# Reading a nanobody interface through its mutants

The target is a carrier domain-containing protein from Candidatus Paceibacterota.

Target sequence: MTAAAAILAQVSNTIAEITGNDIEEVVAEALFEDDLGMSELELEKVIRTLNKKLGINLQLETVLSEGIEDVGALAQMVAEETELG

Starting nanobody, numbered sequentially rather than by an antibody scheme: QVQLVESGGGLVQAGGSLRLSCAASGSLFYIRRSGWYRQAPGKERELVAAINSSGSTKYADSVKGRFTISRDNAKNTVYLQMNSLKPEDTAVYYCNFLDLYEVGGTEVLELYWGKGTPVTVSS

Co-folded model of the target and the binder:
């Protein structure tokens, strides 16, 4: 059993919750800005919510510097971050 | 319903040792990560140590070489051995568990926190 599916679901649900997009639109390949209309402020809120839910300390600055632009890429980064916090 | 109970805190002189335990009651399925955090008065809660399912560990710089995290998977228990204690280690210590389980074919990650155990290190 891997955490990957659970993390993708948590990321997708959190994005839908904060942006108001239908969950069916928040798929792994969806681009934050172009597909979901997500602002940088909304992305920061998503990151803070995930940090609280999963006990991690992901920084918006890290997400931006790594060029993370879609739901699946964020989920992968979050998965790595849940390994040790 | 999962509850985490810390024990082993208390008052100790600088240079002393304490061993904290955190036991989970209830049903856990697959613990992805366990950790110890601390919060001193007027400060934010900080990571002290974490251990994951593969046995890899992480420590705050301030405790490296003095503290050791370990676990007993059969008892759903995580430990923090604290040696060479300093007054700046004074805080309330919290454990957490990140559990992975399934509900209706859907995988879920859930974070559980303990209630905290106070540690006071006197000079």
């Amino acid at each position: 059993m891997t955490a990957a599916a659970a993390i993708l679901a948590q990321v997708s649900n959190t994005i839908a919750e904060i942006t108001g997009n239908d969950i069916e639109e928040v798929v792994a390949e969806a681009l934050f800005e172009d597909d979901l209309g997500m602002s940088e402020l909304e992305l920061e809120k998503v990151i803070r919510t995930l940090n609280k839910k999963l006990g991690i300390n992901l920084q918006l600055e890290t997400v931006l510097s790594e060029g993370i632009e879609d739901v699946g890429a964020l989920a992968q980064m979050v998965a790595e971050e849940t390994e040790l916090g | 319903q999962v509850q985490l109970v810390e024990s082993g805190g208390g008052l100790v002189q600088a240079g002393g040792s304490l061993r904290l335990s955190c036991a989970a009651s209830g049903s856990l399925f697959y613990i992805r990560r366990s950790g110890w955090y601390r919060q001193a008065p007027g400060k934010e809660r900080e990571l002290v140590a974490a251990i994951n399912s593969s046995g890899s560990t992480k420590y705050a710089d301030s405790v490296k070489g003095r503290f050791t995290i370990s676990r007993d998977n059969a008892k759903n228990t995580v430990y923090l051995q604290m040696n060479s204690l300093k007054p700046e280690d004074t805080a309330v210590y919290y454990c957490n568990f990140l559990d992975l389980y399934e509900v209706g074919g859907t995988e879920v990650l859930e974070l559980y926190w303990g209630k905290g155990t106070p540690v006071t290190v006197s000079s």

Every structure and effect on binding here comes from computation, not experiment.

## 1. S56K+E107P

Is it true that the S56K+E107P mutant would outperform the starting nanobody? True, it is predicted to bind better, and becomes the incumbent.

In CDR3, proline keeps the glutamate's contacts with target M1 and A6 and adds A5. A nonpolar ring plausibly suits these residues better than a charge does. In CDR2, lysine only grazes target L84, as serine did. Because the replacements come together, neither can claim the gain alone.

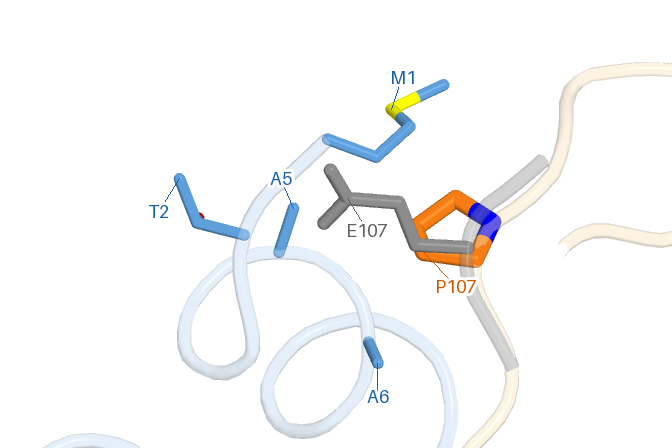
E107P near target M1, T2, A5 and A6, with the old side chain gray, the new one orange and target residues blue. Each close-up shows one of several predicted models, with close polar atoms joined by dashes; the text counts only contacts that most of the models share.

## 2. R32H

What happens to binding in the R32H mutant? It is predicted to rise, so histidine is carried forward.

This CDR1 arginine formed a salt bridge with target E83 and hydrogen bonds to T82 and the A79 backbone. Histidine gives these up but still rests against target A3 and E83, while binder K56 gains a hydrogen bond to the target's L84 backbone. Perhaps arginine's bonds do not repay the cost of confining a long, charged side chain.

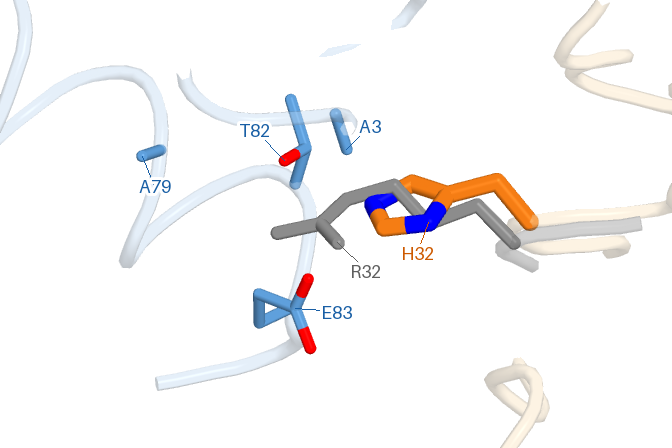
R32H beside target A3, A79, T82 and E83.

## 3. N52S+P107D

Does N52S+P107D raise binding? It doesn't; predicted binding falls sharply, and the incumbent stays.

In CDR2, serine loses the asparagine's hydrogen bond to the target's E83 backbone. Aspartate at 107 trades target A5 for M1 and returns a negative charge to a nonpolar patch. Binder Y37 and K56 also lose hydrogen bonds, although binder S54 gains one to target E83. Either replacement could be responsible.

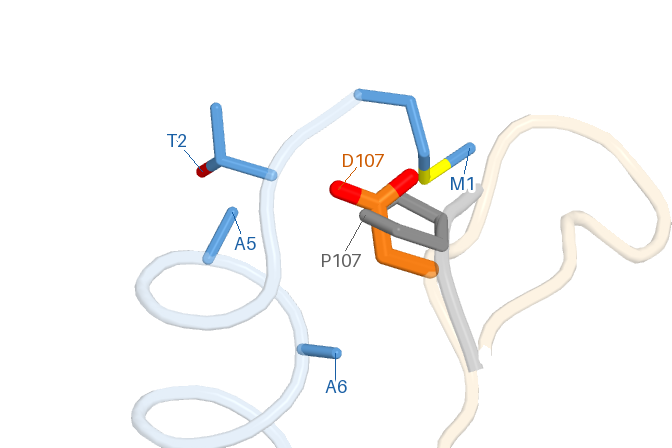
P107D beside target M1, T2, A5 and A6.

## 4. K58Y

Is K58Y likely to make the nanobody stickier toward the target? No, it is predicted to be less sticky, and lysine stays.

This CDR2 lysine only brushes target L84, whereas tyrosine lies against it more fully. That looks like a sensible hydrophobic pairing, so the contacts do not explain the loss.

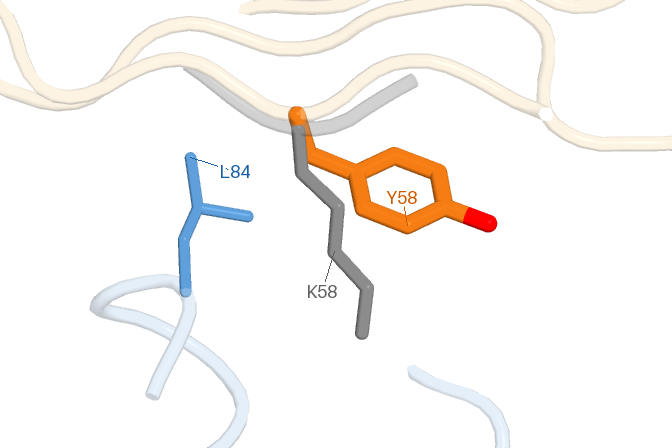
K58Y beside target L84.

## 5. L111V

What would you expect from applying L111V? Expect much weaker predicted binding, so the mutant is dropped.

This CDR3 leucine sits against target K53 and L54, at the end of a helix. Valine, one carbon shorter, only skims those residues and Q10. The damage spreads: binder R33 and L98 lose contacts with target L54, and binder L109 leaves target A6. Leucine's reach seems to help seat its neighbors.

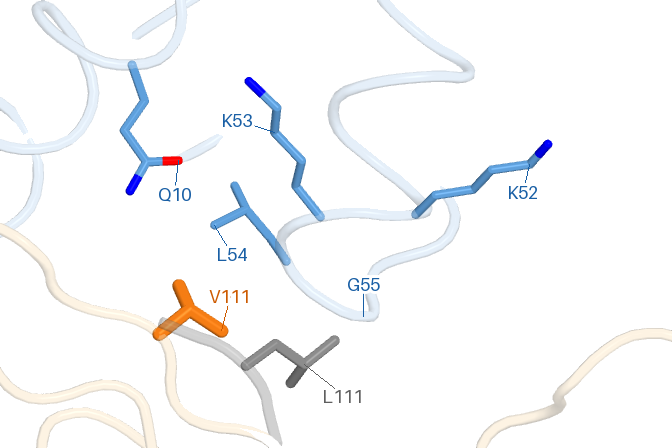
L111V beside target Q10, K52, K53, L54 and G55.

## 6. L98F

In your opinion, does L98F push affinity up or down? Down, and steeply, according to the prediction; the incumbent holds.

Leucine at this CDR3 position nestles against target L54 and T82. With phenylalanine, no reliable bound arrangement emerges, so there are no new contacts to inspect. The rigid ring may be too bulky for the space.

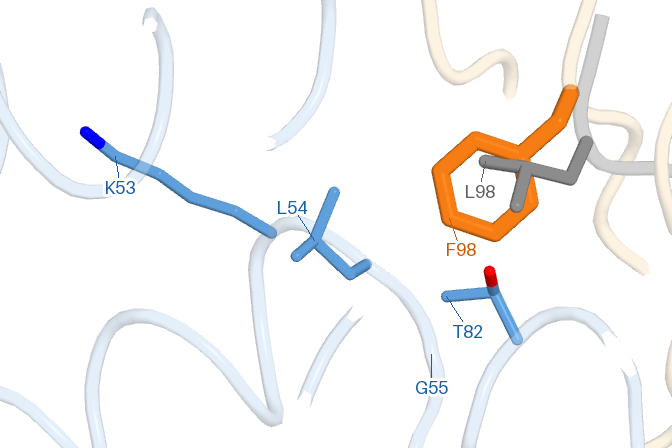
L98F with target K53, L54, G55 and T82.

## 7. K56Y

True or false: would the K56Y mutant outperform the incumbent? False, the two are predicted to roughly tie, and lysine remains.

Lysine touches target L84 and hydrogen-bonds to its backbone; tyrosine makes only glancing contact. Binder A50 also loses target L84, but binder F29 and R33 pick up contacts elsewhere. Those gains may compensate, or the lysine's bond may be worth little.

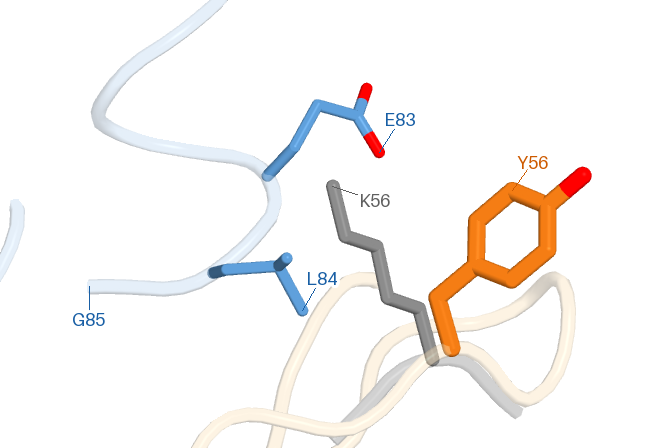
K56Y beside target E83, L84 and G85.

## 8. L111H

What becomes of binding in the L111H mutant? It is predicted to drop greatly, and leucine is retained.

Where leucine lay against target K53 and L54, histidine yields no dependable model of the complex. A flat, polar ring is probably a poor partner for the target's leucine and the hydrocarbon stretch of its lysine.

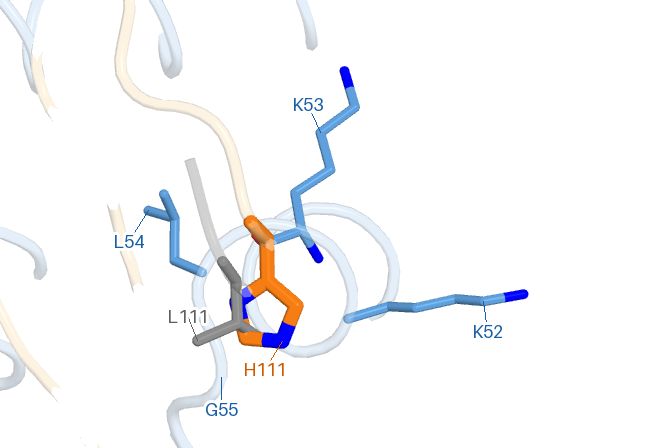
L111H with target K52, K53, L54 and G55.

## 9. Y30R

Can you say whether Y30R raises binding? It does in the prediction, and this mutant takes over as the incumbent.

Neither tyrosine nor arginine holds a steady target contact from this CDR1 position. Nearby, however, binder F29 now meets target M1, and binder H32 meets target T82. The benefit may come from a shift in the loop or from added positive charge near an acidic target; direct contacts do not settle it.

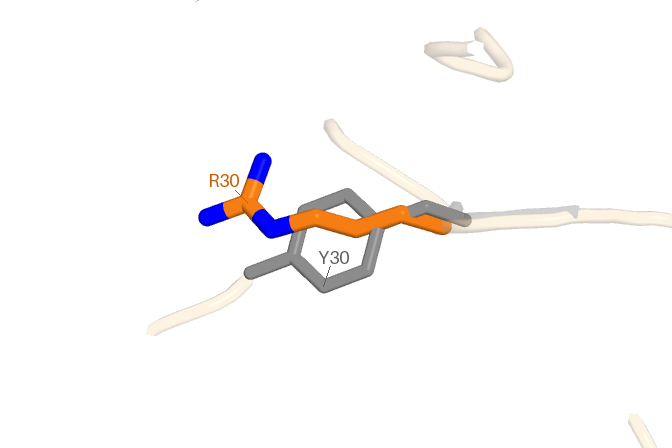
Y30R, with no target residue close enough to be drawn.

## 10. L111W

Is L111W likely to make the binder stickier? No, it is predicted to be far less sticky, and is set aside.

Tryptophan keeps leucine's contacts with target K53 and L54, and swaps G55 for Q10. Across the interface, some contacts form, but binder F29, H32 and L100 lose target M1, T82 and T2, respectively. The large ring may displace the nanobody, suggesting that hydrophobicity needs the matching shape here.

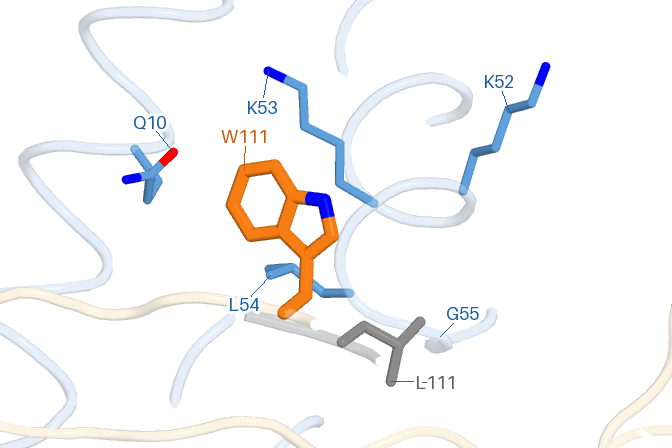
L111W beside target Q10, K52, K53, L54 and G55.

## 11. L100V

What should you expect if L100V is introduced? Expect weaker modelled binding, leaving the incumbent in place.

This CDR3 leucine covers target M1, T2 and A3. Valine retains only A3, and binder F29 loses target M1 as well. The shorter side chain appears unable to span the target's N-terminus.

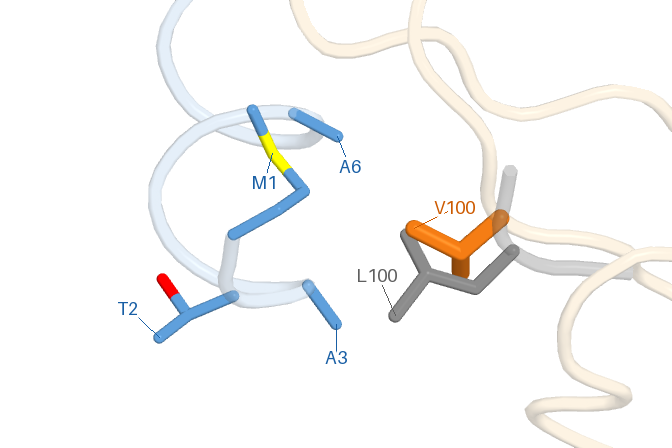
L100V beside target M1, T2, A3 and A6.

## 12. V108K+L109V

Which way do you think V108K+L109V pushes affinity? Down, the prediction says, so neither replacement is kept.

CDR3 position 108 hardly reaches target A6 with either side chain. Valine at 109 preserves leucine's contacts with target A6, I7 and L54 and adds Q10, while binder L100 loses target T2. A looser fit or the new charge could be the cause, but the contacts give no clear explanation.

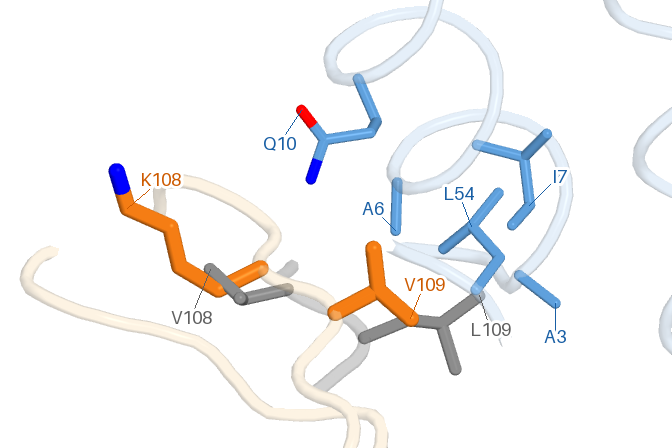
V108K+L109V beside target A3, A6, I7, Q10 and L54.

## 13. N52S+K56S

Is it true that the N52S+K56S mutant would beat the incumbent? False, it is predicted to underperform and goes no further.

The serines stay near target E83 and L84 but lose the backbone hydrogen bonds that asparagine and lysine made there. Binder H32 also lets go of target T82 and E83. Since K56Y lost the lysine's bond without a predicted penalty, suspicion falls on N52S, though it is never tested alone.

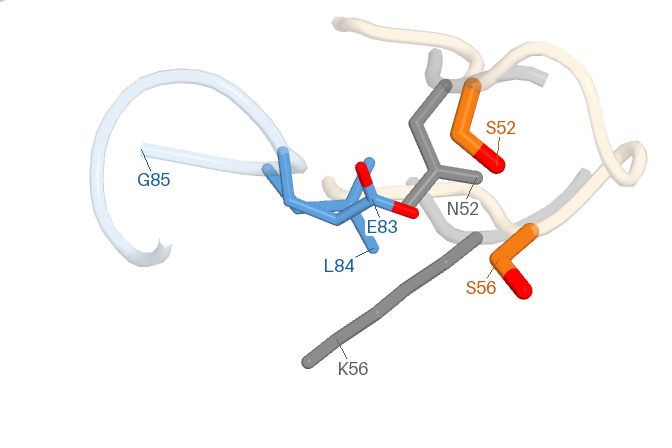
N52S+K56S beside target E83, L84 and G85.

## 14. H32I

What happens to binding with H32I? It is predicted to go up, making this mutant the incumbent.

Histidine here hydrogen-bonds to target T82 and touches E83; isoleucine only grazes A3 and T82. Meanwhile, binder R33 gains a hydrogen bond to the target's T82 backbone, and binder K56 and K58 settle against target L84, though some contacts elsewhere disappear. As with R32H, polar bonds at this position seem dispensable, and the gain may lie in how the neighbors sit.

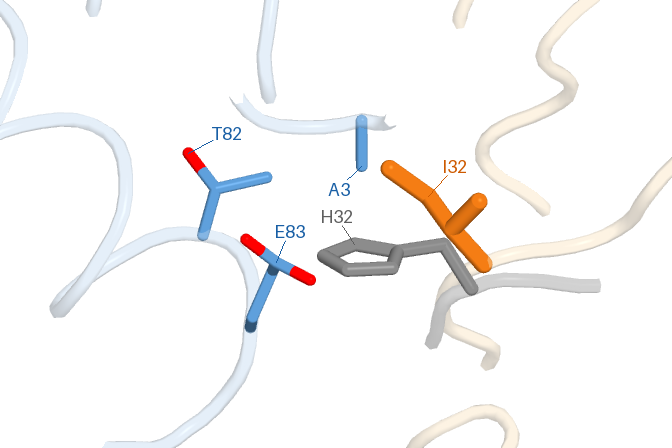
H32I beside target A3, T82 and E83.

## 15. L111E

Would you say that L111E raises binding? It doesn't; it lowers predicted binding drastically, and the incumbent stands.

Glutamate might seem a natural partner for target K53, but no convincing complex is found. Leucine also covers target L54, and burying a charge there would probably be costly. Smaller, larger, polar and charged replacements have all fared much worse at this position.

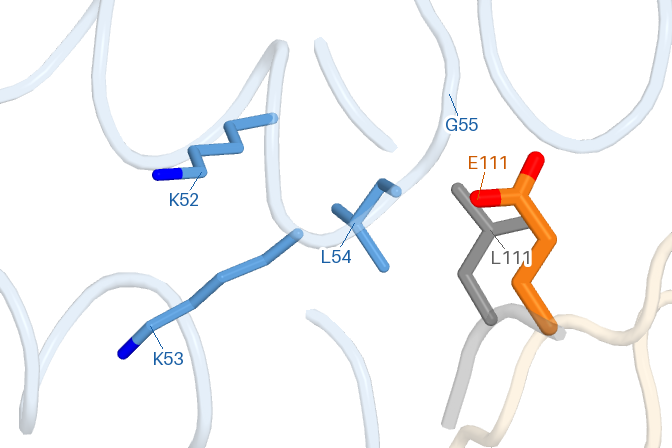
L111E with target K52, K53, L54 and G55.

## 16. G105Q

Is G105Q likely to make the nanobody stickier? No, predicted binding is essentially unchanged, and glycine stays.

This CDR3 glycine only skims target M1, and glutamine makes no lasting target contact. The position probably faces solvent, where a polar side chain costs little and adds little.

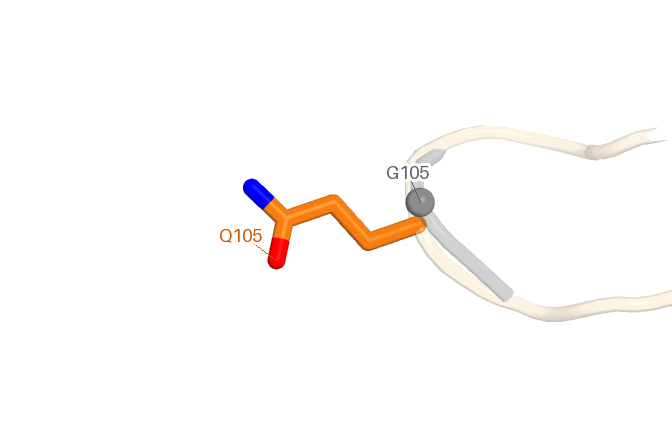
G105Q, with no target residue near enough to be drawn.

## 17. I32L

What would you expect from I32L? Expect roughly unchanged predicted binding, so isoleucine remains.

Leucine leans more fully on target A3 but loses the light touch on T82, while binder L100 shifts from target A3 to A6. These equally sized hydrophobic side chains seem interchangeable here.

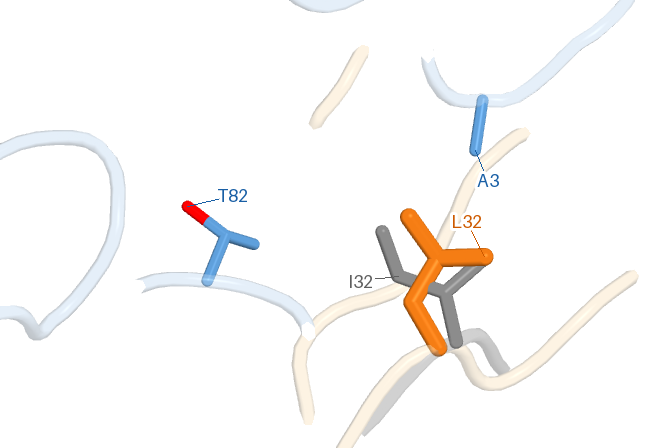
I32L beside target A3 and T82.

## What this target wants

The best design comes from mutant 14 and carries Y30R+R32I+S56K+E107P. It is predicted to bind far better than the start, with a confidently modelled interface.

Final sequence: QVQLVESGGGLVQAGGSLRLSCAASGSLFRIIRSGWYRQAPGKERELVAAINSSGKTKYADSVKGRFTISRDNAKNTVYLQMNSLKPEDTAVYYCNFLDLYEVGGTPVLELYWGKGTPVTVSS

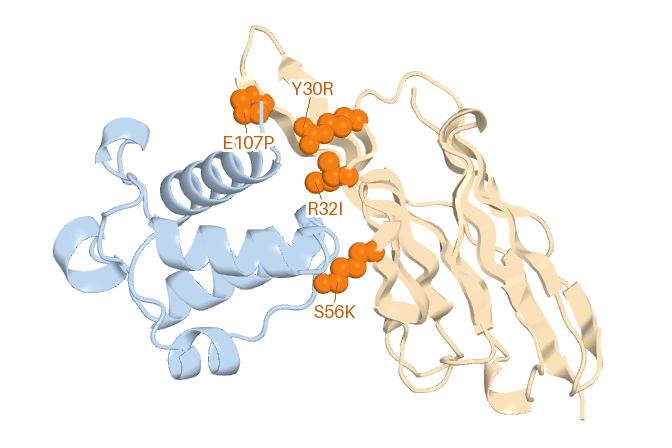
The final complex, with the target pale blue, the binder pale orange and side chains that differ from the start as orange spheres.

The predictions favor a closely fitted set of CDR3 leucines. Binder L98, L109 and L111 gather around target L54, with L109 also covering target A6 and I7, while binder L100 meets target A3. Leucine is preferred over every alternative tried at 98, 100 and 111; the evidence at 109 comes only from a paired replacement.

Polar contacts mainly address the target's backbone. Binder R33 bonds to target L54, G55 and T82, framework Y37 to target G55, N52 to target E83, and K56 to target L84. R33 and Y37 are never varied, so their importance is inferred from structure alone.

Around this core, the predictions favor isoleucine or leucine at binder position 32, lysine over tyrosine at 58, and arginine at 30, which reaches the target's M1 backbone in the final model. Proline at 107 and asparagine at 52 look worth keeping, though neither is isolated, while 56 and 105 tolerate some change. Above all, the predictions argue against an aromatic ring at 98 or 111, a charge at 111, and shortening the leucines at 100 or 111.